# Antibody substitutions against a Rotaria pentatricopeptide repeat protein

The binder, an antibody Fv, covers a largely helical surface of a pentatricopeptide repeat-containing protein from Rotaria, where charged and polar side chains mix with hydrophobic patches and short loops. All structures and binding outcomes here are computed predictions, not assay results.

Target sequence: MPDSFCHDNQIQTALIDMWGKIGYMDKAKEIFEKNLQPDQTMHNSMIHGYGLNGKSVEAIQHYHRLPKDFIDEITNISVLNARSHSGLIDEACSIFQSIRNKTETIYSAMIDCFSRGSFFEEAQKLIDECELSHPPSVSMYS

Starting Fv: VH: EVKLEESGGGLVQPGGSMKLSCVASGFTSSYYAINWVRQSPEKGLEWVAEIVIYFEEYVTYYAESVKGRFTISSDKSKRSVYLQMNNLRAEDTGIYFCSLYIDNVDYWGQGTLVTVSS VL: QAVVTQESALTTSPGETVTLTCRSSTGSVKYGYQVNWVQEKPDHLFTGLIGGTSYRIPGVPARFSGSLIGDKAALTITGAQTDDEAIYFCALLRGDSIVFGGGTKLTVL

The two are predicted to dock like this:
Amino acid sequence: MPDSFCHDNQIQTALIDMWGKIGYMDKAKEIFEKNLQPDQTMHNSMIHGYGLNGKSVEAIQHYHRLPKDFIDEITNISVLNARSHSGLIDEACSIFQSIRNKTETIYSAMIDCFSRGSFFEEAQKLIDECELSHPPSVSMYS
Amino acid sequence: EVKLEESGGGLVQPGGSMKLSCVASGFTSSYYAINWVRQSPEKGLEWVAEIVIYFEEYVTYYAESVKGRFTISSDKSKRSVYLQMNNLRAEDTGIYFCSLYIDNVDYWGQGTLVTVSS
Amino acid sequence: QAVVTQESALTTSPGETVTLTCRSSTGSVKYGYQVNWVQEKPDHLFTGLIGGTSYRIPGVPARFSGSLIGDKAALTITGAQTDDEAIYFCALLRGDSIVFGGGTKLTVL
């Protein structure tokens, strides 16, 4: 890429997303580290890319180093999806409990986390809770 | 009570090697980071290396000035983090501190002096 | 890479409010990186004061607070005391690196 494109946050975020999706996180990280003023979207793309590549330590570290003002629904979904070990359940629960506006997608991410860890009673409890908050048109049953 | 104790500093010649140790105890967490930070009159406080530990996994990071020469590692059974320093230079002289960062709390040790001089 | 800038020295009096600032050469500190504050007292005694930009570490006196002011991080001492005379460092926690400022020598007359 020409150097003039390296300073455009929208272009740099698209490149980070591309490199993350095809598994080249070192290249995504290189682009991120050259940015002078990384915005919320760029941070979310890094966390998402780490999660896609099984780099749960890097994802969680990035999440915990964000100011609270930078954490949104996309951030929380990305870190909940970045799971590699049973210990991630405890961190995911803490993050899930801290989210004020729990969307259908956030519920789906946490339900999947519980189900993959064989916490089926907890998963069912969240399904029931989600149905009370988000009537049955939600995609989590798909 | 969190306790950090550094050791292993001393006098070494340029090009030499040295291994620092940090014993970290008094906390329970599956997620934490330990950093080496050095202080010198010329550069003030300078971050050197970090090990981020999450359960049985870890990642390491290094300052550009030490990449390829320094290695941070851990021995969980001894509650210890190490800094292996190779090909030492005069500019590596300073007081080396380990610090523990956990749940937005930054704990510091007392430091160990490293002097690189002929 | 990033350079973190602090006032080199500040002077205050007991009971006064003083604010130390921390600025990054690579832009505003509000763009998603945490700032920690550490106090150094004689014989290289480092004590963490503020983590996560504004979290007062347990045991730190309530007169210390961390915040963002514009594009800078700030450490405010409300009602400074003579034993607050020290060197104060900020640290910018970037993704895979940490950058320290040069430190501010606070004198309390």

Numbering is sequential along each chain. Binder residues are marked VH or VL; unmarked residues belong to the target.

## 1. VL Y31D

VL Tyr31, in CDR-L1, packs against Gln37, Pro38 and Phe70, and its backbone hydrogen-bonds to His43. Introduced into this binder, Y31D is a predicted setback for binding. No reliable pose emerges; a negative charge may suit this partly nonpolar patch poorly.

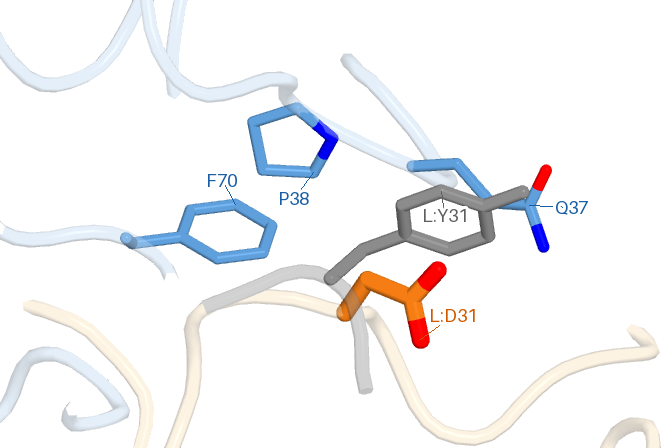
VL Y31D beside Gln37, Pro38 and Phe70, with the old side chain gray, the new one orange and target residues blue. These views use one predicted model apiece and draw its polar contacts as dashes; a bond that most other predictions lack is treated as absent in the text.

## 2. VH Y31F

VH Tyr31, in CDR-H1, rests against Ile60, Gln61 and His64. Swapping in Y31F is expected to leave an equally good binder. The ring still meets Ile60 and His64, so the hydroxyl seems dispensable, although some contacts with Gln61 and His43 disappear.

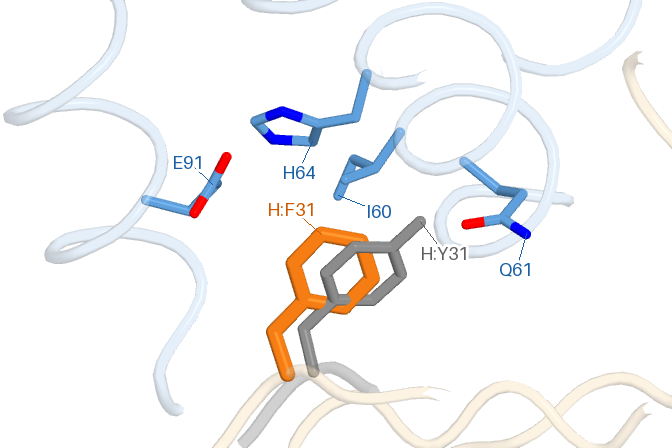
VH Y31F near Ile60, Gln61, His64 and Glu91.

## 3. VL I98V

VL Ile98, in CDR-L3, only grazes Arg65. Here I98V keeps predicted binding steady. Valine makes no lasting target contact, and there was probably little to lose.

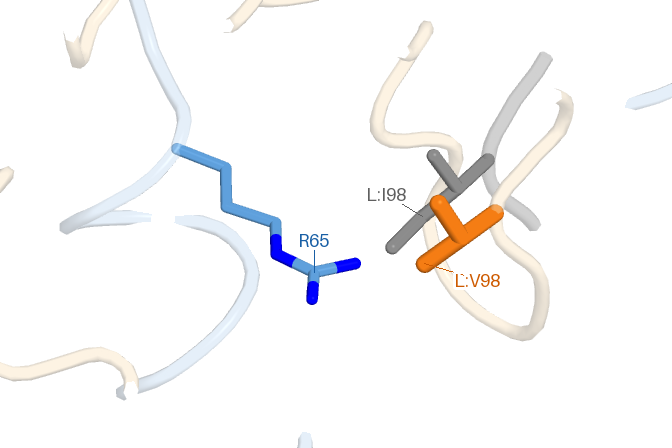
VL I98V near Arg65.

## 4. VL Y31N

Asparagine replaces the VL tyrosine lying against Gln37, Pro38 and Phe70. The modeled complex suggests that Y31N leaves binding essentially unchanged. VL Asn31 retains the Gln37 packing and the backbone bond to His43. Since it is similar in size to aspartate, charge probably explains variant 1 better than ring loss does.

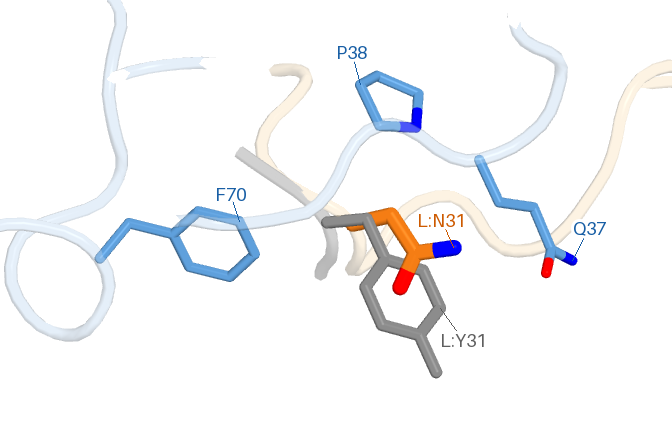
VL Y31N beside Gln37, Pro38 and Phe70.

## 5. VL G27R

VL Gly27, in CDR-L1, brushes Leu36 and Gln37. Bearing G27R, the binder is predicted to bind more strongly, and becomes the best design so far. Arginine hydrogen-bonds to the backbone of Phe32 and Asn35 and packs against Phe32, Leu36 and Pro38, while VL Arg94 gains a salt bridge with Glu33. A long, positive side chain likely suits the carbonyls where this target helix ends.

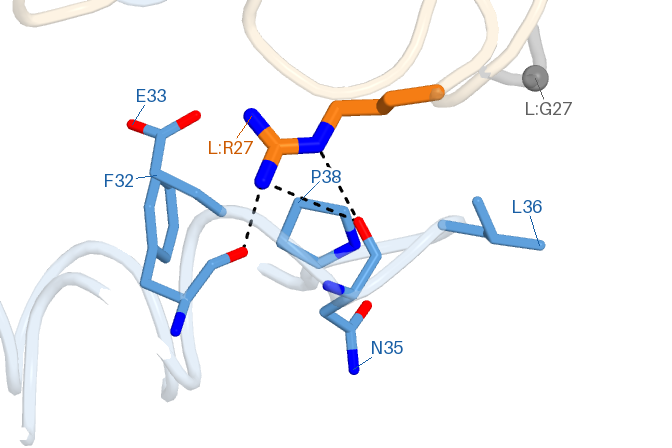
VL G27R near Phe32, Asn35, Leu36 and Pro38, with the old binder overlaid on the new pose.

## 6. VH E56S and VL G32K

VH Glu56, in CDR-H2, has no persistent target contact; VL Gly32 skims His43, Arg65 and Pro67. Entry note: this variant is predicted to bind more tightly than the best design so far, and replaces it. VH Ser56 remains unengaged. VL Lys32 hydrogen-bonds to the backbone of Phe32, Glu33 and Asn35, as VL Arg27 gives up its bonds there. Lysine may cap the helix better, but neither substitution is tested alone.

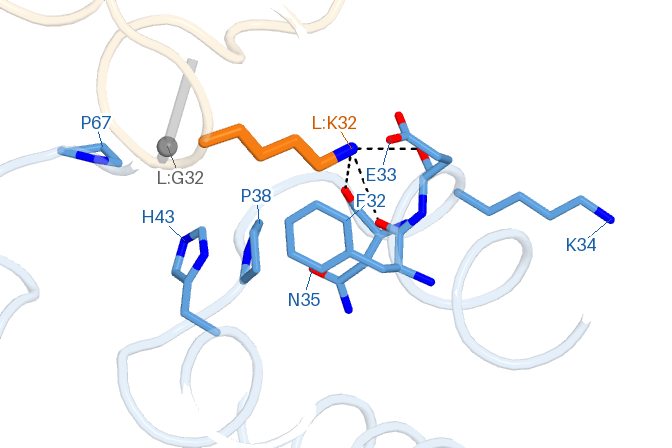
VL G32K near Phe32, Glu33, Asn35 and Pro38.

## 7. VL Y33L

VL Tyr33, in CDR-L1, packs against Phe32 and hydrogen-bonds to Glu33. In this binder, Y33L is a large predicted setback, yielding no dependable pose. Leucine lacks both ring and hydroxyl, which may be needed to hold this design's loop against the target.

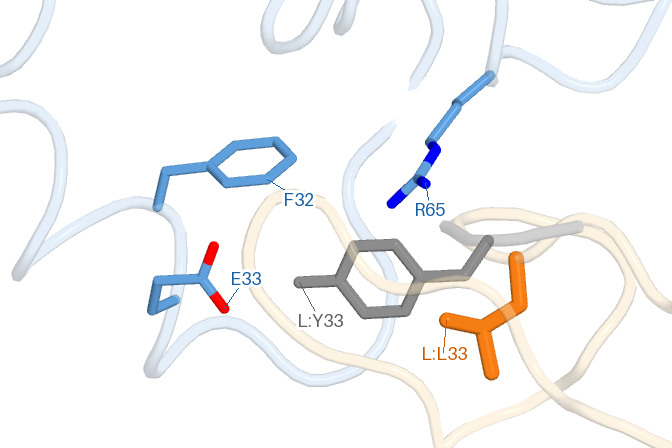
VL Y33L near Phe32, Glu33 and Arg65.

## 8. VH V52P, VH Y54N and VL I98P

In CDR-H2, VH Val52 contacts Val57 and Gln61, while VH Tyr54 spans Ser56, Val57, Ile60, Leu88 and Glu91 and hydrogen-bonds to Arg83. VL Ile98 grazes Arg65. Swapping in all three is expected to leave a much weaker binder. Its placement is uncertain; the prolines could distort their loops, though no single cause is isolated.

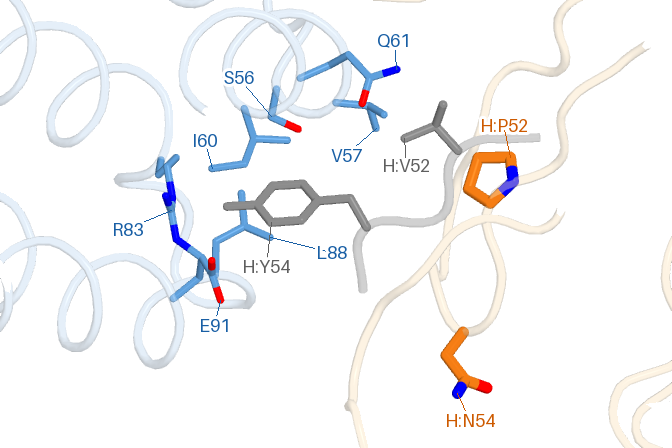
VH Y54N and V52P near Val57, Ile60, Gln61 and Arg83, with the variant overlaid on the earlier pose.

## 9. VH Y54D

VH Tyr54, with its broad packing and bond to Arg83, now changes alone. Here Y54D holds predicted binding about level and is not kept. Aspartate touches Val57 and forms a salt bridge with Arg83, which may offset the lost packing.

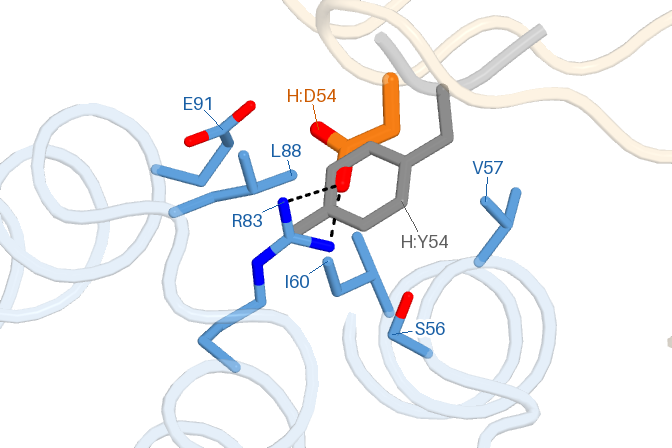
VH Y54D near Val57, Ile60, Arg83 and Leu88.

## 10. VH E50M and VH Y54R

VH Glu50 hydrogen-bonds to Gln61 and forms a salt bridge with Arg65; VH Tyr54 reaches Arg83. Modeling suggests that the pair greatly loosens binding, with no trustworthy pose. Methionine cannot form the salt bridge, and the new arginine may repel Arg83. Either could be responsible.

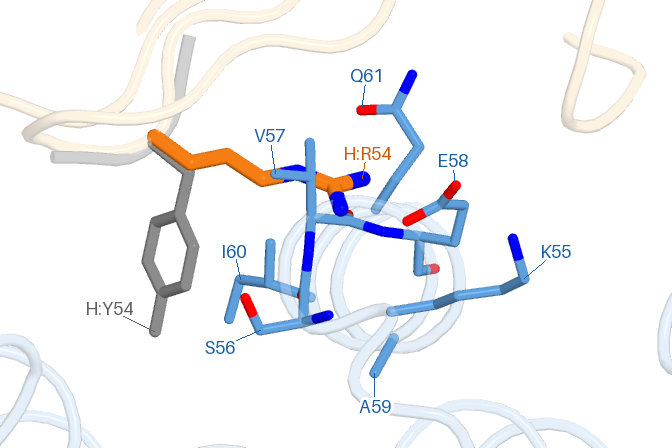
VH Y54R near Ser56, Val57 and Ile60, with the variant overlaid on the earlier pose.

## 11. VH Y31L

VH Tyr31 currently packs against Ile60 and His64 and hydrogen-bonds to Gln61. Bearing Y31L, the binder is predicted to bind less strongly. Leucine only skims Ile60, His64 and Glu91, and several CDR-H2 contacts fade. Since phenylalanine is tolerated, a flat ring seems to matter here.

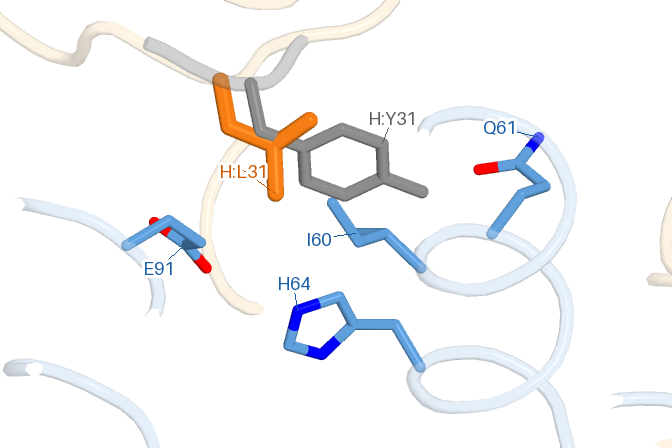
VH Y31L near Ile60, Gln61, His64 and Glu91.

## 12. VH Y31F, VL R94G and VL G95V

VH Tyr31 meets Ile60, Gln61 and His64. In CDR-L3, VL Arg94 pairs with Glu33 and bonds through its backbone to Arg65, while VL Gly95 brushes Gln61 and Arg65. Entry note: this variant is predicted to bind more tightly, becoming the best design so far. VH Phe31 keeps the ring packing, and VL Gly94 keeps the backbone bond but loses the salt bridge. VL Val95 packs against His62 and adds a backbone bond to Gln61. Y31F was neutral earlier, pointing tentatively to the CDR-L3 pair.

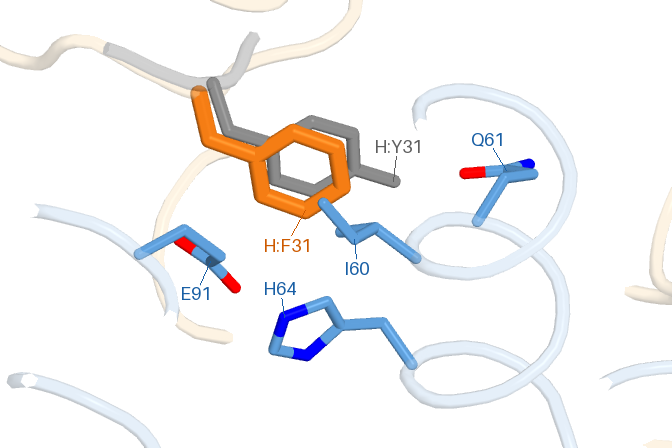
VH Y31F beside Ile60, Gln61, His64 and Glu91.

## 13. VH V59F and VL Y31V

VH Val59 sits against Val57 and Glu58; VL Tyr31 touches Gln37 and bonds through its backbone to His43. Together, these substitutions are a major predicted setback, and no convincing pose forms. Phenylalanine may crowd the target helix, or branched valine may strain CDR-L1.

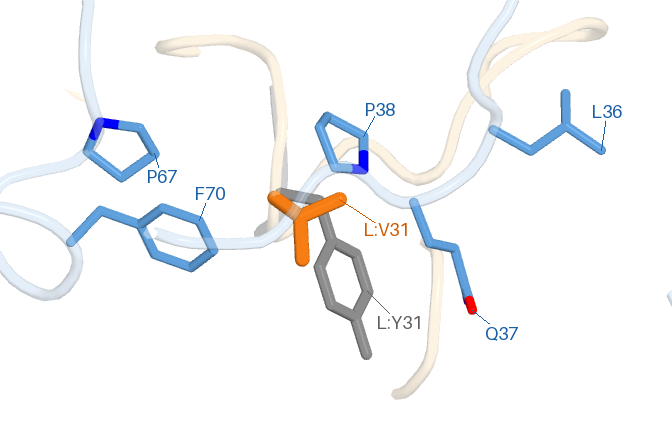
VL Y31V near Gln37, Pro38 and Phe70.

## 14. VH F55M, VL S28V, VL Y33S and VL G94N

VH Phe55 rests on Gly87, and VL Gly94's backbone bonds to Arg65. VL Ser28 grazes Leu36, and VL Tyr33 now only skims Arg65 and Pro67. Swapping in all four is expected to leave a weaker binder. Methionine scarcely reaches Gly87, and VL Arg27 loses a backbone bond to Gln37. The substituted VL positions keep similar contacts, so the cause is unclear.

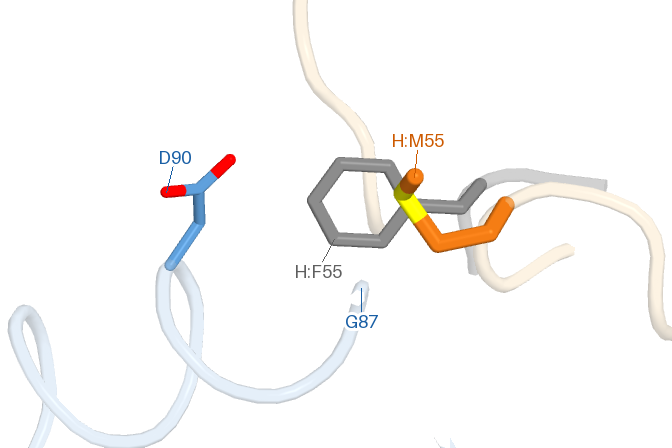
VH F55M near Gly87 and Asp90.

## 15. VH Y54D, VH F55G, VH E57D and VL S97Y

VH Tyr54 packs from Val57 to Glu91 and hydrogen-bonds to the backbone of Gly87 and Leu88. VH Phe55 covers Gly87, VH Glu57 touches Val57, and VL Ser97 has no stable contact. Here the four substitutions raise predicted binding and are kept. Both aspartates touch Val57, VH Gly55 is unengaged, and VL Tyr97 grazes Arg65. VH Phe31 gains packing against Glu91, and VH Glu50 regains a Gln61 bond lost in variant 12. A smaller CDR-H2 may seat better, but the contacts do not fully explain the gain.

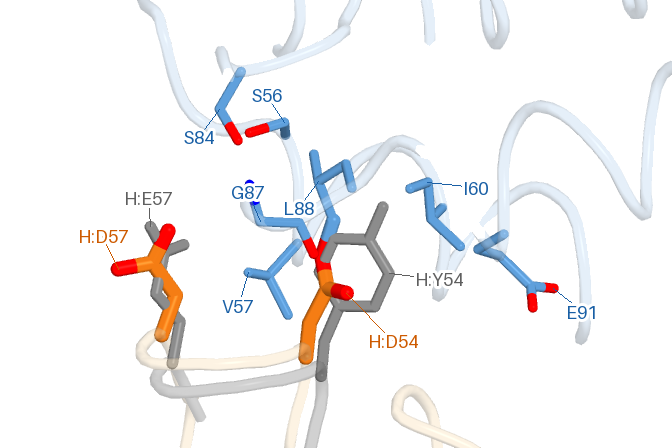
VH Y54D and E57D near Ser56, Val57, Ile60 and Leu88.

## What the predictions favor

The overall best is variant 15, which also carries the substitutions from variants 5, 6 and 12. It has a confidently modeled interface and far better predicted binding than the starting Fv.

Final Fv: VH: EVKLEESGGGLVQPGGSMKLSCVASGFTSSFYAINWVRQSPEKGLEWVAEIVIDGSDYVTYYAESVKGRFTISSDKSKRSVYLQMNNLRAEDTGIYFCSLYIDNVDYWGQGTLVTVSS VL: QAVVTQESALTTSPGETVTLTCRSSTRSVKYKYQVNWVQEKPDHLFTGLIGGTSYRIPGVPARFSGSLIGDKAALTITGAQTDDEAIYFCALLGVDYIVFGGGTKLTVL

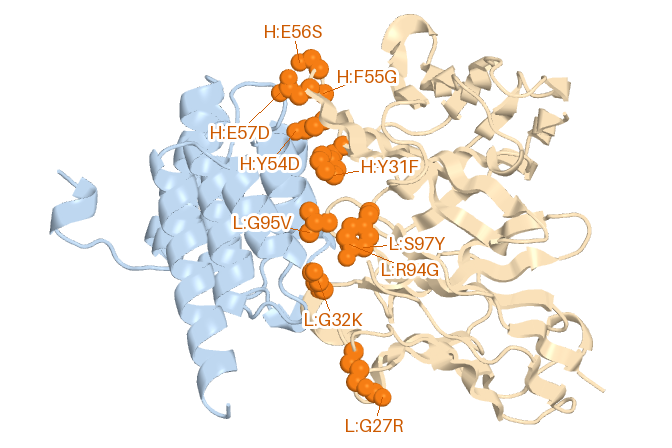
The final complex, with the target pale blue, the binder pale orange and side chains differing from the start as orange spheres.

The predictions favor a binder centered on Gln61 and Arg65, met by acidic VH Glu50 and by backbone hydrogen bonds from VL Gly94 and Val95, the latter also packing against His62. Ile60 and His64 prefer an aromatic ring at VH 31. The stretch from Phe32 to Pro38 suits long, positive side chains at VL 27 and 32, and VL Asp96 pairs with Lys29. Around Val57, compact or acidic CDR-H2 residues suffice.

The models argue against aspartate at VL 31 and leucine at VH 31 or VL 33. Loop prolines, loss of VH Glu50, arginine at VH 54, phenylalanine at VH 59 and valine at VL 31 also warrant caution, though each was tried only in combination.